The binder covers a mostly helical surface of an XRE family transcriptional regulator from Gammaproteobacteria. The patch is rich in glutamine and arginine, with a short loop between two of its helices. All structures and binding outcomes here come from computed models of the complex, not from measurements.

Target sequence: MSKKRDLFAEMMEGVEEMSAHREGKLTLRGDTLEDRPAPEISAQEIVALRQRLHMSQNVFARRIRTSTSTLRNWEQEKSKPNAQAALLIKLVEKFPDMVDRLSAV

Starting nanobody (VHH): QVQLVESGGGLVQPGGSLRLSCAASGFKFYLYMMNWVRQPPGKGLEWVSGIVSDGTETTYADSVEGRFTIIRDNDKKMVYLQMTSLKTEDTAVYYCARESLDDDDDDGIKLVVEGQGTQVTVSS

Structure prediction before any mutation:
């Protein structure tokens, strides 16, 4: 049996364990995933984000895949985004390329 | 019920300064992008500057960048345009404008001019 293959398998197992550890394949030893509540986002934050992106309500709603009327209600404080929508808007706020990434899925 | 009232215009020499004010009422001011637009004599409206609802970003037309500063005060519901290094081509009626949020299906951003404007004249 080649020592070369055994060594490679041991190395890949260690790297894979660390990589899968970060990708969620293996439970981290002494590390626990805490429940994180959905982020909160205010109407003003939604409006300001859209304005910084230089988008109309119609365009922004399309980019985040919601209806224009729903977005208008969020922006005018008539309703609040649900947990998934709030998280999505926060991702768009935090990462400049997120709007483009949304187009790929 | 929406009102935008512009003031602070006047006659000034080239190189001079003016500060325009816009008093807003009748809407949730803190949720709206505010803008200045102007109408030079015998010409159509042209956009001058904009400021996002929370004041975190300002934008300017190329012709005024570096000379004009837009400022907002959400507590007082005011927008200002600090103008410096004025040129004769800055002569116009200046209006403040807010973004239209009507049920329009247009994909473009629309601005609404509501007030009478304030005259700025830059002349030797």
């Amino acid at each position: 049996m080649s020592k070369k293959r055994d060594l490679f398998a041991e190395m890949m197992e260690g790297v894979e364990e660390m990589s899968a550890h970060r990708e969620g394949k293996l439970t981290l030893r002494g590390d626990t995933l805490e429940d994180r509540p959905a982020p909160e986002i205010s109407a003003q934050e939604i409006v300001a984000l859209r304005q910084r992106l230089h988008m109309s309500q119609n365009v922004f709603a399309r980019r985040i895949r919601t209806s224009t009327s729903t977005l208008r209600n969020w922006e005018q404080e008539k309703s609040k985004p649900n947990a998934q929508a709030a998280l999505l808007i926060k991702l768009v706020e935090k990462f400049p390329d997120m709007v483009d990434r949304l187009s790929a899925v | 019920q929406v009102q935008l009232v512009e003031s602070g215009g006047g006659l000034v020499q080239p190189g001079g300064s003016l500060r325009l004010s816009c008093a807003a009422s009748g809407f949730k001011f803190y949720l709206y992008m505010m803008n200045w637009v102007r109408q030079p004599p015998g010409k159509g409206l042209e956009w001058v500057s904009g400021i996002v609802s929370d004041g975190t970003e300002t934008t300017y037309a190329d012709s005024v960048e570096g000379r004009f500063t837009i400022i907002r005060d959400n507590d007082k519901k005011m927008v200002y345009l600090q103008m410096t290094s004025l040129k004769t081509e800055d002569t116009a009626v200046y209006y403040c404008a807010r973004e239209s949020l009507d049920d329009d299906d247009d994909d473009g951003i629309k601005l609404v001019v509501e007030g009478q404007g304030t005259q700025v004249t830059v002349s030797s």

Numbering runs sequentially along each chain and follows no antibody scheme. At the start, binder M33, V52 and S53 gather around target Q51, while binder I109 lies against the target's H54–S56 loop. Binder D54, E99, D103 and D107 form salt bridges with target R52, R50, R72 and R62, respectively. Each trial modifies the current lead, the best design so far.

## Trial 1: M33N, D102Y, D103Q

With M33N, D102Y and D103Q in place, the target is predicted to be engaged far worse than by the starting design, which stays the lead. Binder M33 had rested against target Q51, and binder D103 had paired with target R72, which binder D102 only grazed. The variant cannot be placed reliably, so lost packing and lost charge pairing are only possible causes.

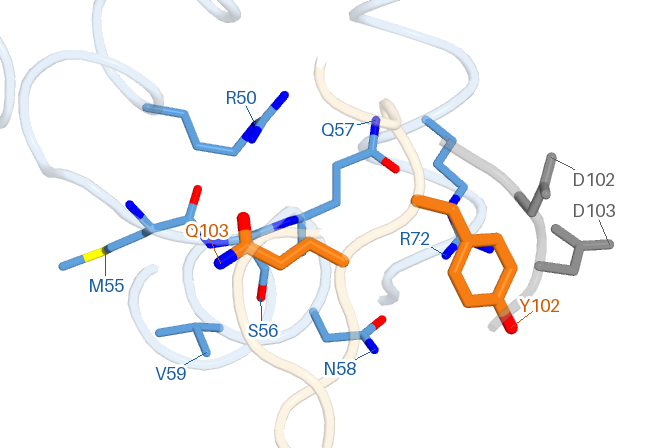
D103Q and D102Y laid onto the earlier pose, with old side chains gray, new ones orange and target residues, including Q57, N58 and R72, blue. Each close-up shows one of several predicted models, with close polar atoms joined by dashes; only those that persist from model to model count as bonds in the text.

## Trial 2: T56S, D106S, D107Y

T56S, D106S and D107Y on the binder: predicted binding goes up, and this becomes the current lead. Binder S56 keeps threonine's hydrogen bond to target R52, and the backbone hydrogen bond at binder 106 moves from target N58 to target S56. Binder Y107 gives up the salt bridge to target R62, still lies against target V59, and bonds backbone to backbone with target S56. Binder E99 also gains a hydrogen bond to target Q51. Closer pairing with the loop may outweigh the lost charge, though no swap is tested alone.

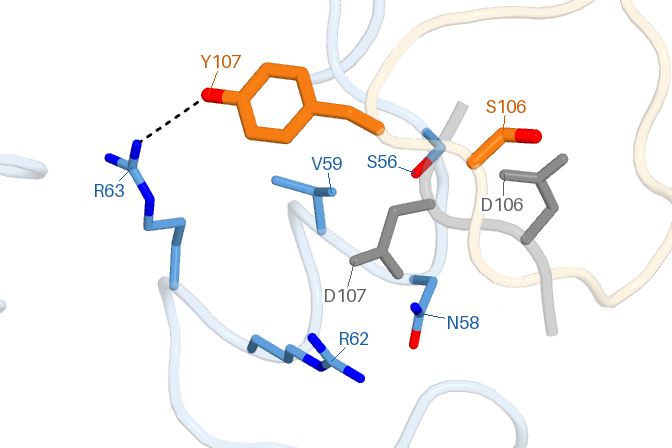
D107Y and D106S beside target S56, N58, V59, R62 and R63.

## Trial 3: E57L, L111P

The E57L, L111P variant is modelled as a better binder than the current lead, and both swaps carry forward. Binder L57 leans on target R52 as the glutamate did, while binder 111 has no lasting contact before or after. Leucine may suit the arginine's hydrocarbon stem, and proline may stiffen the binder's loop, but the contacts do not explain the gain.

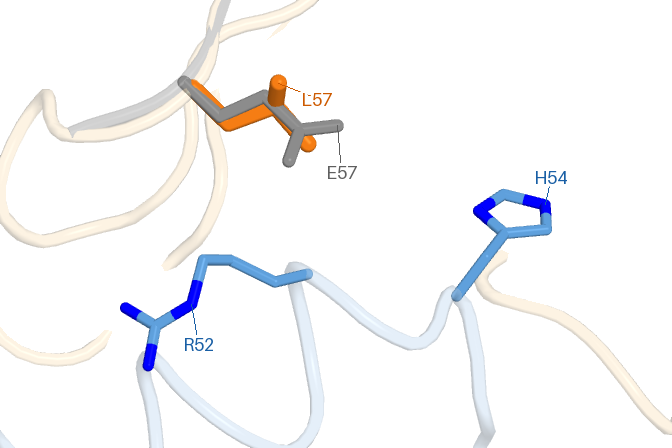
E57L next to target R52 and H54.

## Trial 4: S53W, I109F

S53W and I109F are expected to weaken binding greatly, and are dropped. In the current lead, binder S53 hydrogen-bonds to target Q51 through backbone and side chain, and binder I109 fits against target Q51, H54 and M55. No dependable arrangement emerges for the variant. Both sites may be too snug for aromatic rings.

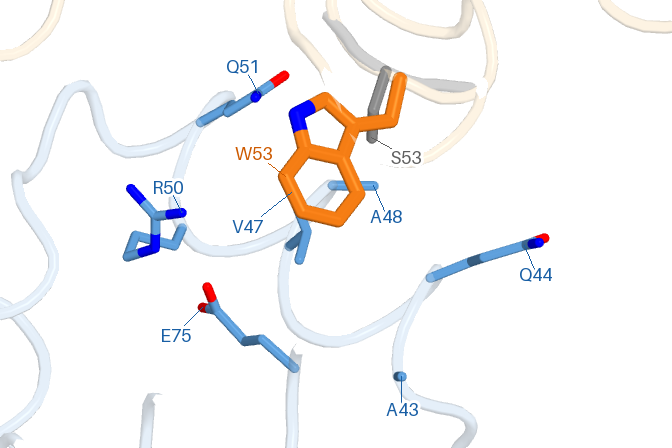
S53W among target Q44, V47, A48 and Q51.

## Trial 5: E99H, D104Q

After E99H and D104Q, the predicted affinity is much lower, so the current lead stands. Binder 99 loses its salt bridge to target R50 and its hydrogen bond to target Q51, and binder 104 loses its backbone bond to target N58. Neither replacement finds a stable partner, and contacts shift elsewhere. Removing acids probably costs attraction to this arginine-rich surface.

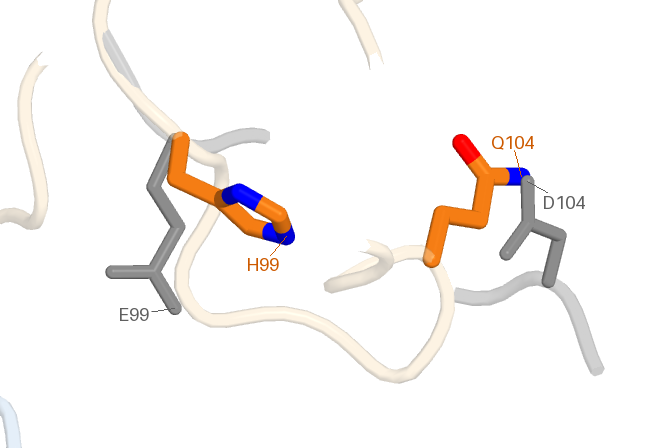
D104Q and E99H, with the old binder laid onto the new pose and no target residue near enough to draw.

## Trial 6: E99R, D103N, Y107G

The computed interface for E99R, D103N and Y107G is far poorer than the current lead's, and none is kept. The binder's placement becomes uncertain. The swaps remove the acids paired with target R50 and R72, along with a tyrosine that in the current lead covers target M55 and V59 and hydrogen-bonds to target R63. Binder R99 might also repel target R50.

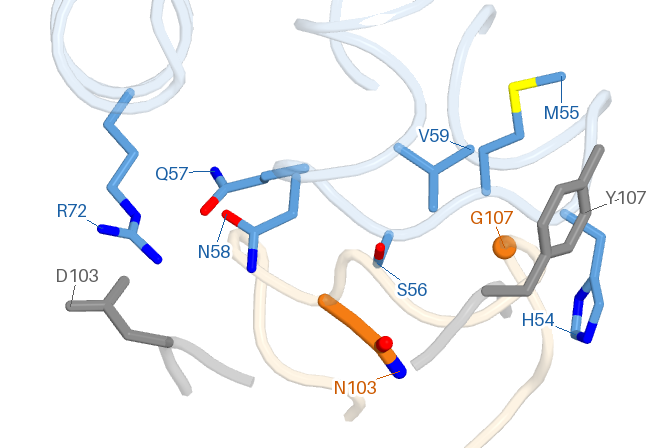
Y107G and D103N laid onto the earlier pose, near target M55, S56, V59 and R72.

## Trial 7: L31V, M33H, L101N

With L31V, M33H and L101N in place, modelled engagement is far worse, and the current lead is unchanged. Binder L31 had nestled against target Q44 and Q76, binder M33 against target Q51, and binder L101 against target Q57. The variant has no trustworthy fit to inspect, but shorter or more polar side chains may cover these glutamines less well.

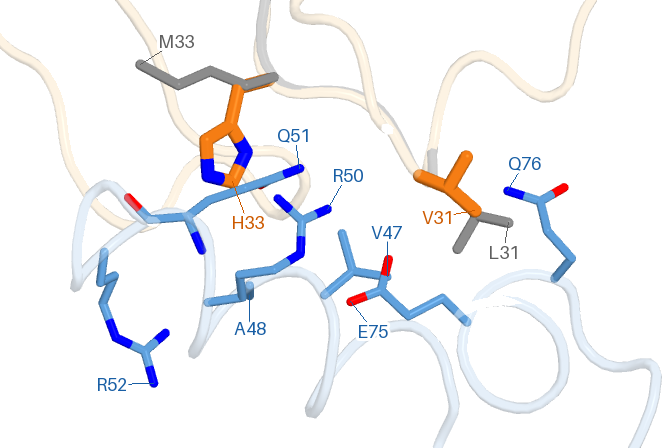
L31V and M33H laid onto the earlier pose, facing target V47, Q51 and Q76.

## Trial 8: M33E, Y107E

M33E and Y107E on the binder: predicted binding falls sharply, and both are discarded. Charges replace the side chains that lay against target Q51, M55 and V59, and no clear binding mode remains. Burying a carboxylate is costly, which may be why extra acid fails here despite the target's arginines.

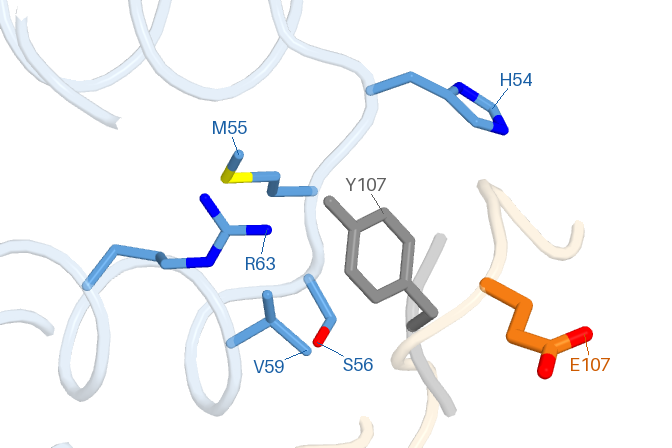
Y107E laid onto the earlier pose, by target M55, V59 and R63.

## Trial 9: L57V, I109M

The L57V, I109M variant is predicted to be a far worse binder than the current lead, which remains. Binder V57 still touches target R52. Binder M109 keeps target Q51 and H54 but loses target M55, as does binder Y107. Backbone bonds from binder Y30 to target Q44 and from binder S106 to target S56 also go. Even conservative swaps seem able to unsettle the fit along the loop.

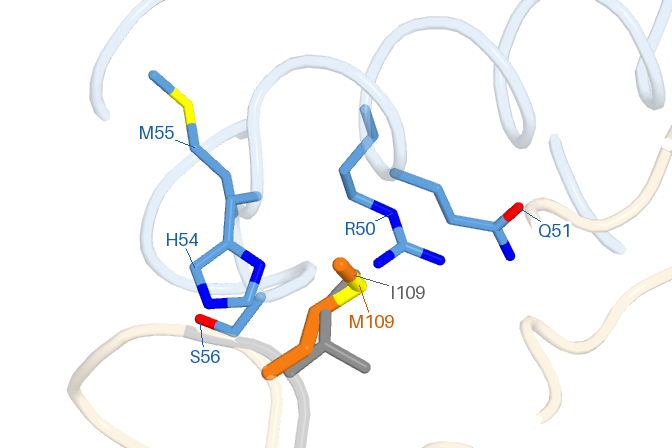
I109M against target Q51, H54 and M55.

## Trial 10: L31Q, Y107W

L31Q and Y107W are expected to weaken binding severely, and are not retained. Binder Q31 trades packing against target Q44 and Q76 for a hydrogen bond to the backbone of target E75. Binder W107 keeps only target V59, losing target M55, S56 and R63, and binder K28 parts from target E77. An aromatic ring alone may not reproduce tyrosine's shape and hydrogen bonding.

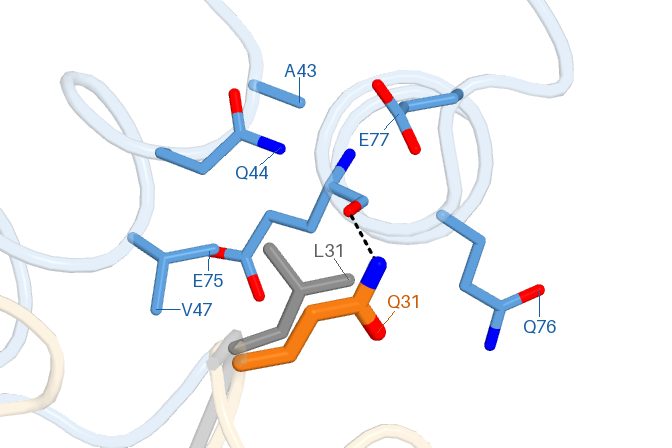
L31Q near target Q44, E75, Q76 and E77.

## Trial 11: K28S, Y30Q, D103I

After K28S, Y30Q and D103I, computed affinity is far lower, and the current lead holds. Binder S28 and I103 make no persistent contact, so the salt bridges to target E77 and R72 disappear. Binder Q30 retains the backbone bond to target Q44 but not tyrosine's hold on target E77. Loosening both edges of the patch plausibly explains the drop.

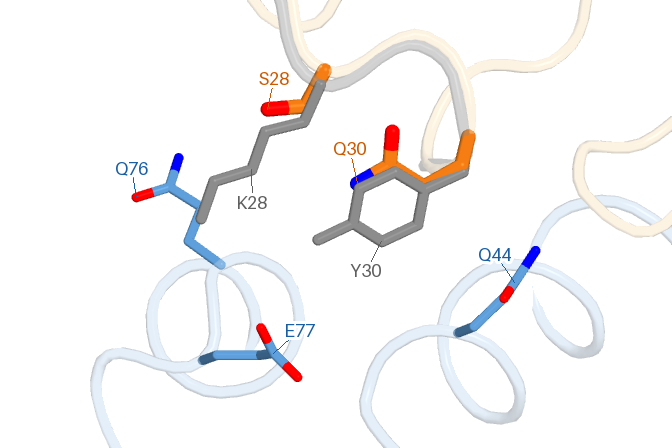
Y30Q and K28S with target Q44, Q76 and E77.

## Trial 12: D54T, I109N

The modelled interface for D54T and I109N is much worse than the current lead's, so neither carries forward. Binder D54 had touched target Q44 and A48 and paired with target R52, a salt bridge threonine cannot form. Binder N109 offers an amide where isoleucine met target Q51, H54 and M55. Either change could matter, as the complex is too uncertain to read.

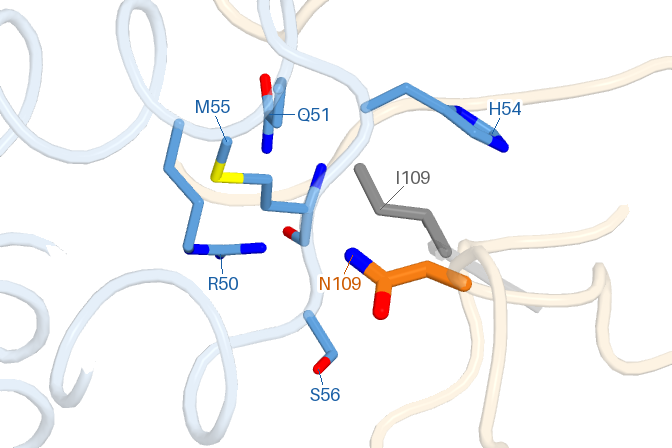
I109N laid onto the earlier pose, beside target Q51, H54 and M55.

## Trial 13: M33P, D104S

With M33P and D104S in place, the target is predicted to be held far more weakly, and the swaps are set aside. Binder M33 had contacted target Q51, and the backbone of binder D104 had bonded to target N58. The variant finds no convincing position. Proline may distort the binder's backbone as well as offering less packing surface.

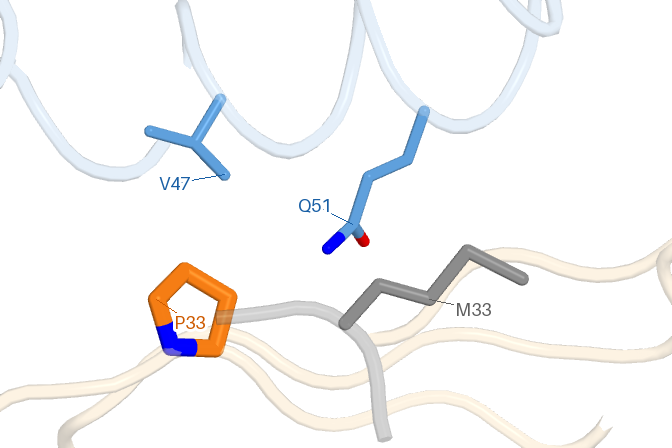
M33P opposite target V47 and Q51.

## Trial 14: M33F, S100N

M33F and S100N on the binder: predicted binding rises, and the variant takes over as the current lead. Binder F33 presses against target Q51 as methionine did, while binder 100 still has no regular contact. Binder V52 gains target A48, although binder K28 and L31 let go of target Q76, and binder D54 of target Q44. A flat ring may support the glutamine better, but an indirect effect of S100N cannot be excluded.

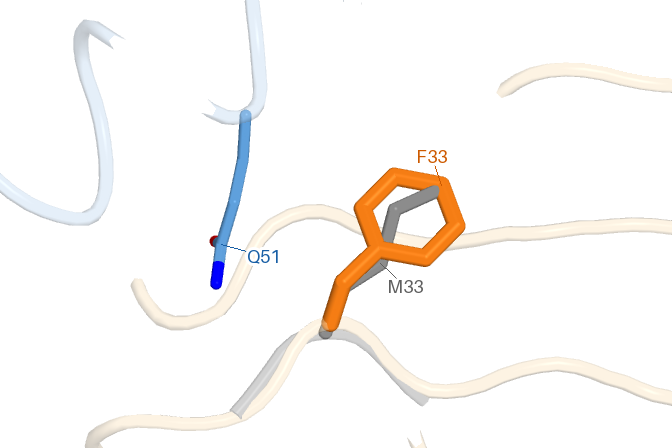
M33F beside target Q51.

## Trial 15: Y30N, Y107E, I109F

The Y30N, Y107E, I109F variant is modelled as a much poorer binder than the current lead, and is dropped. It alters binder Y30, which lay on target Q44, and the binder's Y107 and I109 along the target loop. Its new contacts cannot be assigned with confidence. Y107E and I109F each appeared in an earlier large loss, which casts suspicion on both without isolating either.

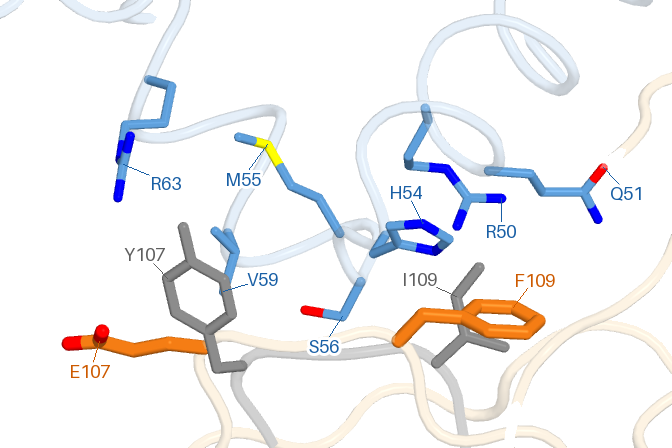
I109F and Y107E by target Q51, H54, M55, V59 and R63.

## Trial 16: Y32Q, F33M, Y107D

Y32Q, F33M and Y107D are expected to weaken binding substantially, leaving the current lead in place. Binder 32 only brushes target Q51 either way, and binder M33 still meets that glutamine. Binder D107 merely skims the target, losing tyrosine's packing and its bonds to target S56 and R63 without recovering the original salt bridge. That is the most visible loss, though binder V52 and L101 also lose target A48 and R72, respectively.

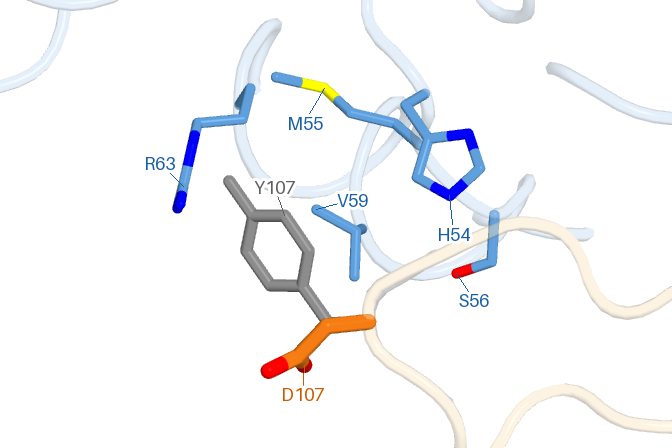
Y107D near target M55, S56, V59 and R63.

## Trial 17: S53P, L101H, G108P

After S53P, L101H and G108P, predicted affinity is much lower, and none is adopted. Binder P53 touches target Q44 and V47 instead of hydrogen-bonding to target Q51, and binder L31 loses its bond to that glutamine too. Binder H101 preserves leucine's contacts with target Q57 and R72, while binder P108 loses glycine's faint contact with the loop. Disrupted bonding around target Q51 is a likely contributor.

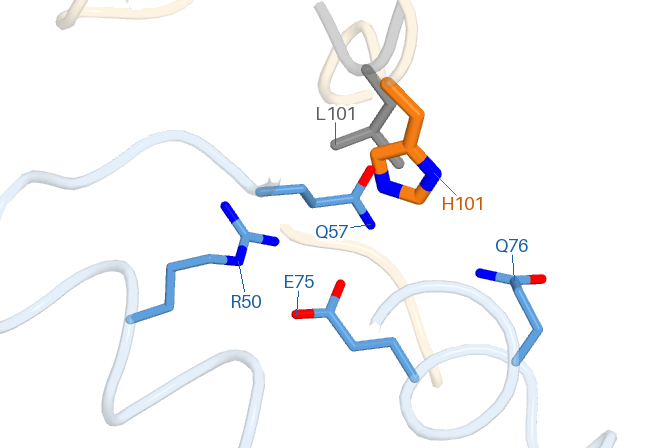
L101H among target R50, Q57, E75 and Q76.

## Trial 18: F33M, S53A, G108T

The computed interface for F33M, S53A and G108T is far worse than that of the current lead, which is kept. Binder M33 still touches target Q51. Binder A53 makes backbone bonds to target Q44 and Q51 but lacks serine's hydroxyl. Binder T108 stays marginal, while neighbouring Y107 loses its backbone pairing with target S56, and binder L31 its bond to target Q51. The damage may be shared between helix and loop.

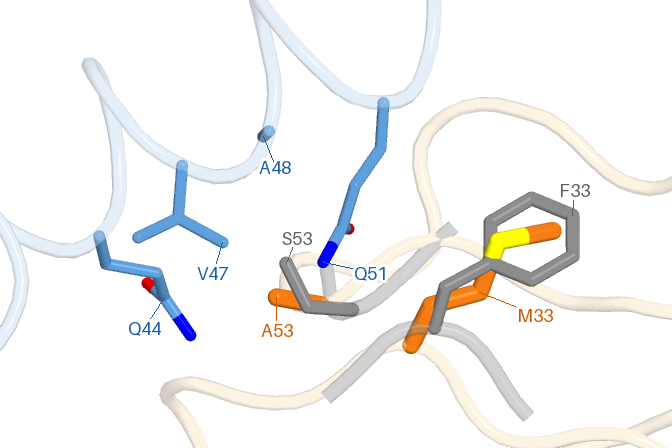
S53A and F33M with target Q44, V47, A48 and Q51.

## The resulting design

The best design comes from trial 14 and is predicted to bind far better than the start, with a confidently modelled interface. It carries M33F, T56S, E57L, S100N, D106S, D107Y and L111P.

Final sequence: QVQLVESGGGLVQPGGSLRLSCAASGFKFYLYFMNWVRQPPGKGLEWVSGIVSDGSLTTYADSVEGRFTIIRDNDKKMVYLQMTSLKTEDTAVYYCARENLDDDDSYGIKPVVEGQGTQVTVSS

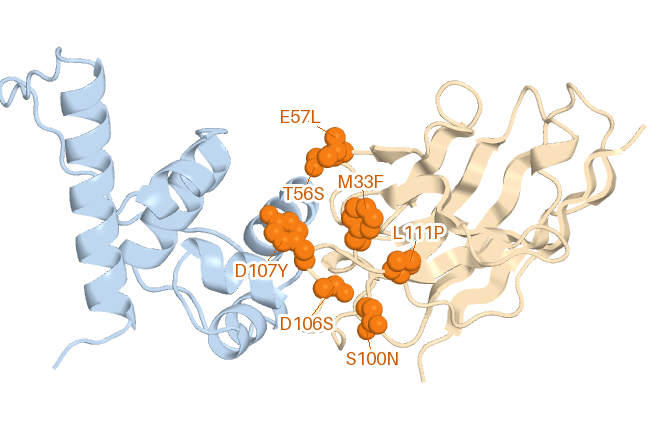
The whole final complex, with the target pale blue, the binder pale orange and side chains that differ from the start as orange spheres.

## What this target wants

Every trial combines swaps, so preferences at single positions are inferred. Around target Q51, the predictions favor a nonpolar side chain at binder 33, with phenylalanine in the best design, alongside binder V52, a small hydroxyl at binder 53 and the backbone of binder L31. Along the target loop and adjoining helix, they favor binder I109 and Y107, with backbone hydrogen bonds from binder 106 and 107 to target S56.

They also favor acids placed to meet particular arginines: binder D54 for target R52, binder E99 for target R50, and binder D103 or, in the final model, D104 for target R72. Binder L57, Y30 and L101 add packing against target R52, Q44 and Q57, respectively.

The predictions argue against removing those acids, putting polar residues or proline at binder 33, or replacing binder S53, Y107 or I109, even with fairly similar side chains.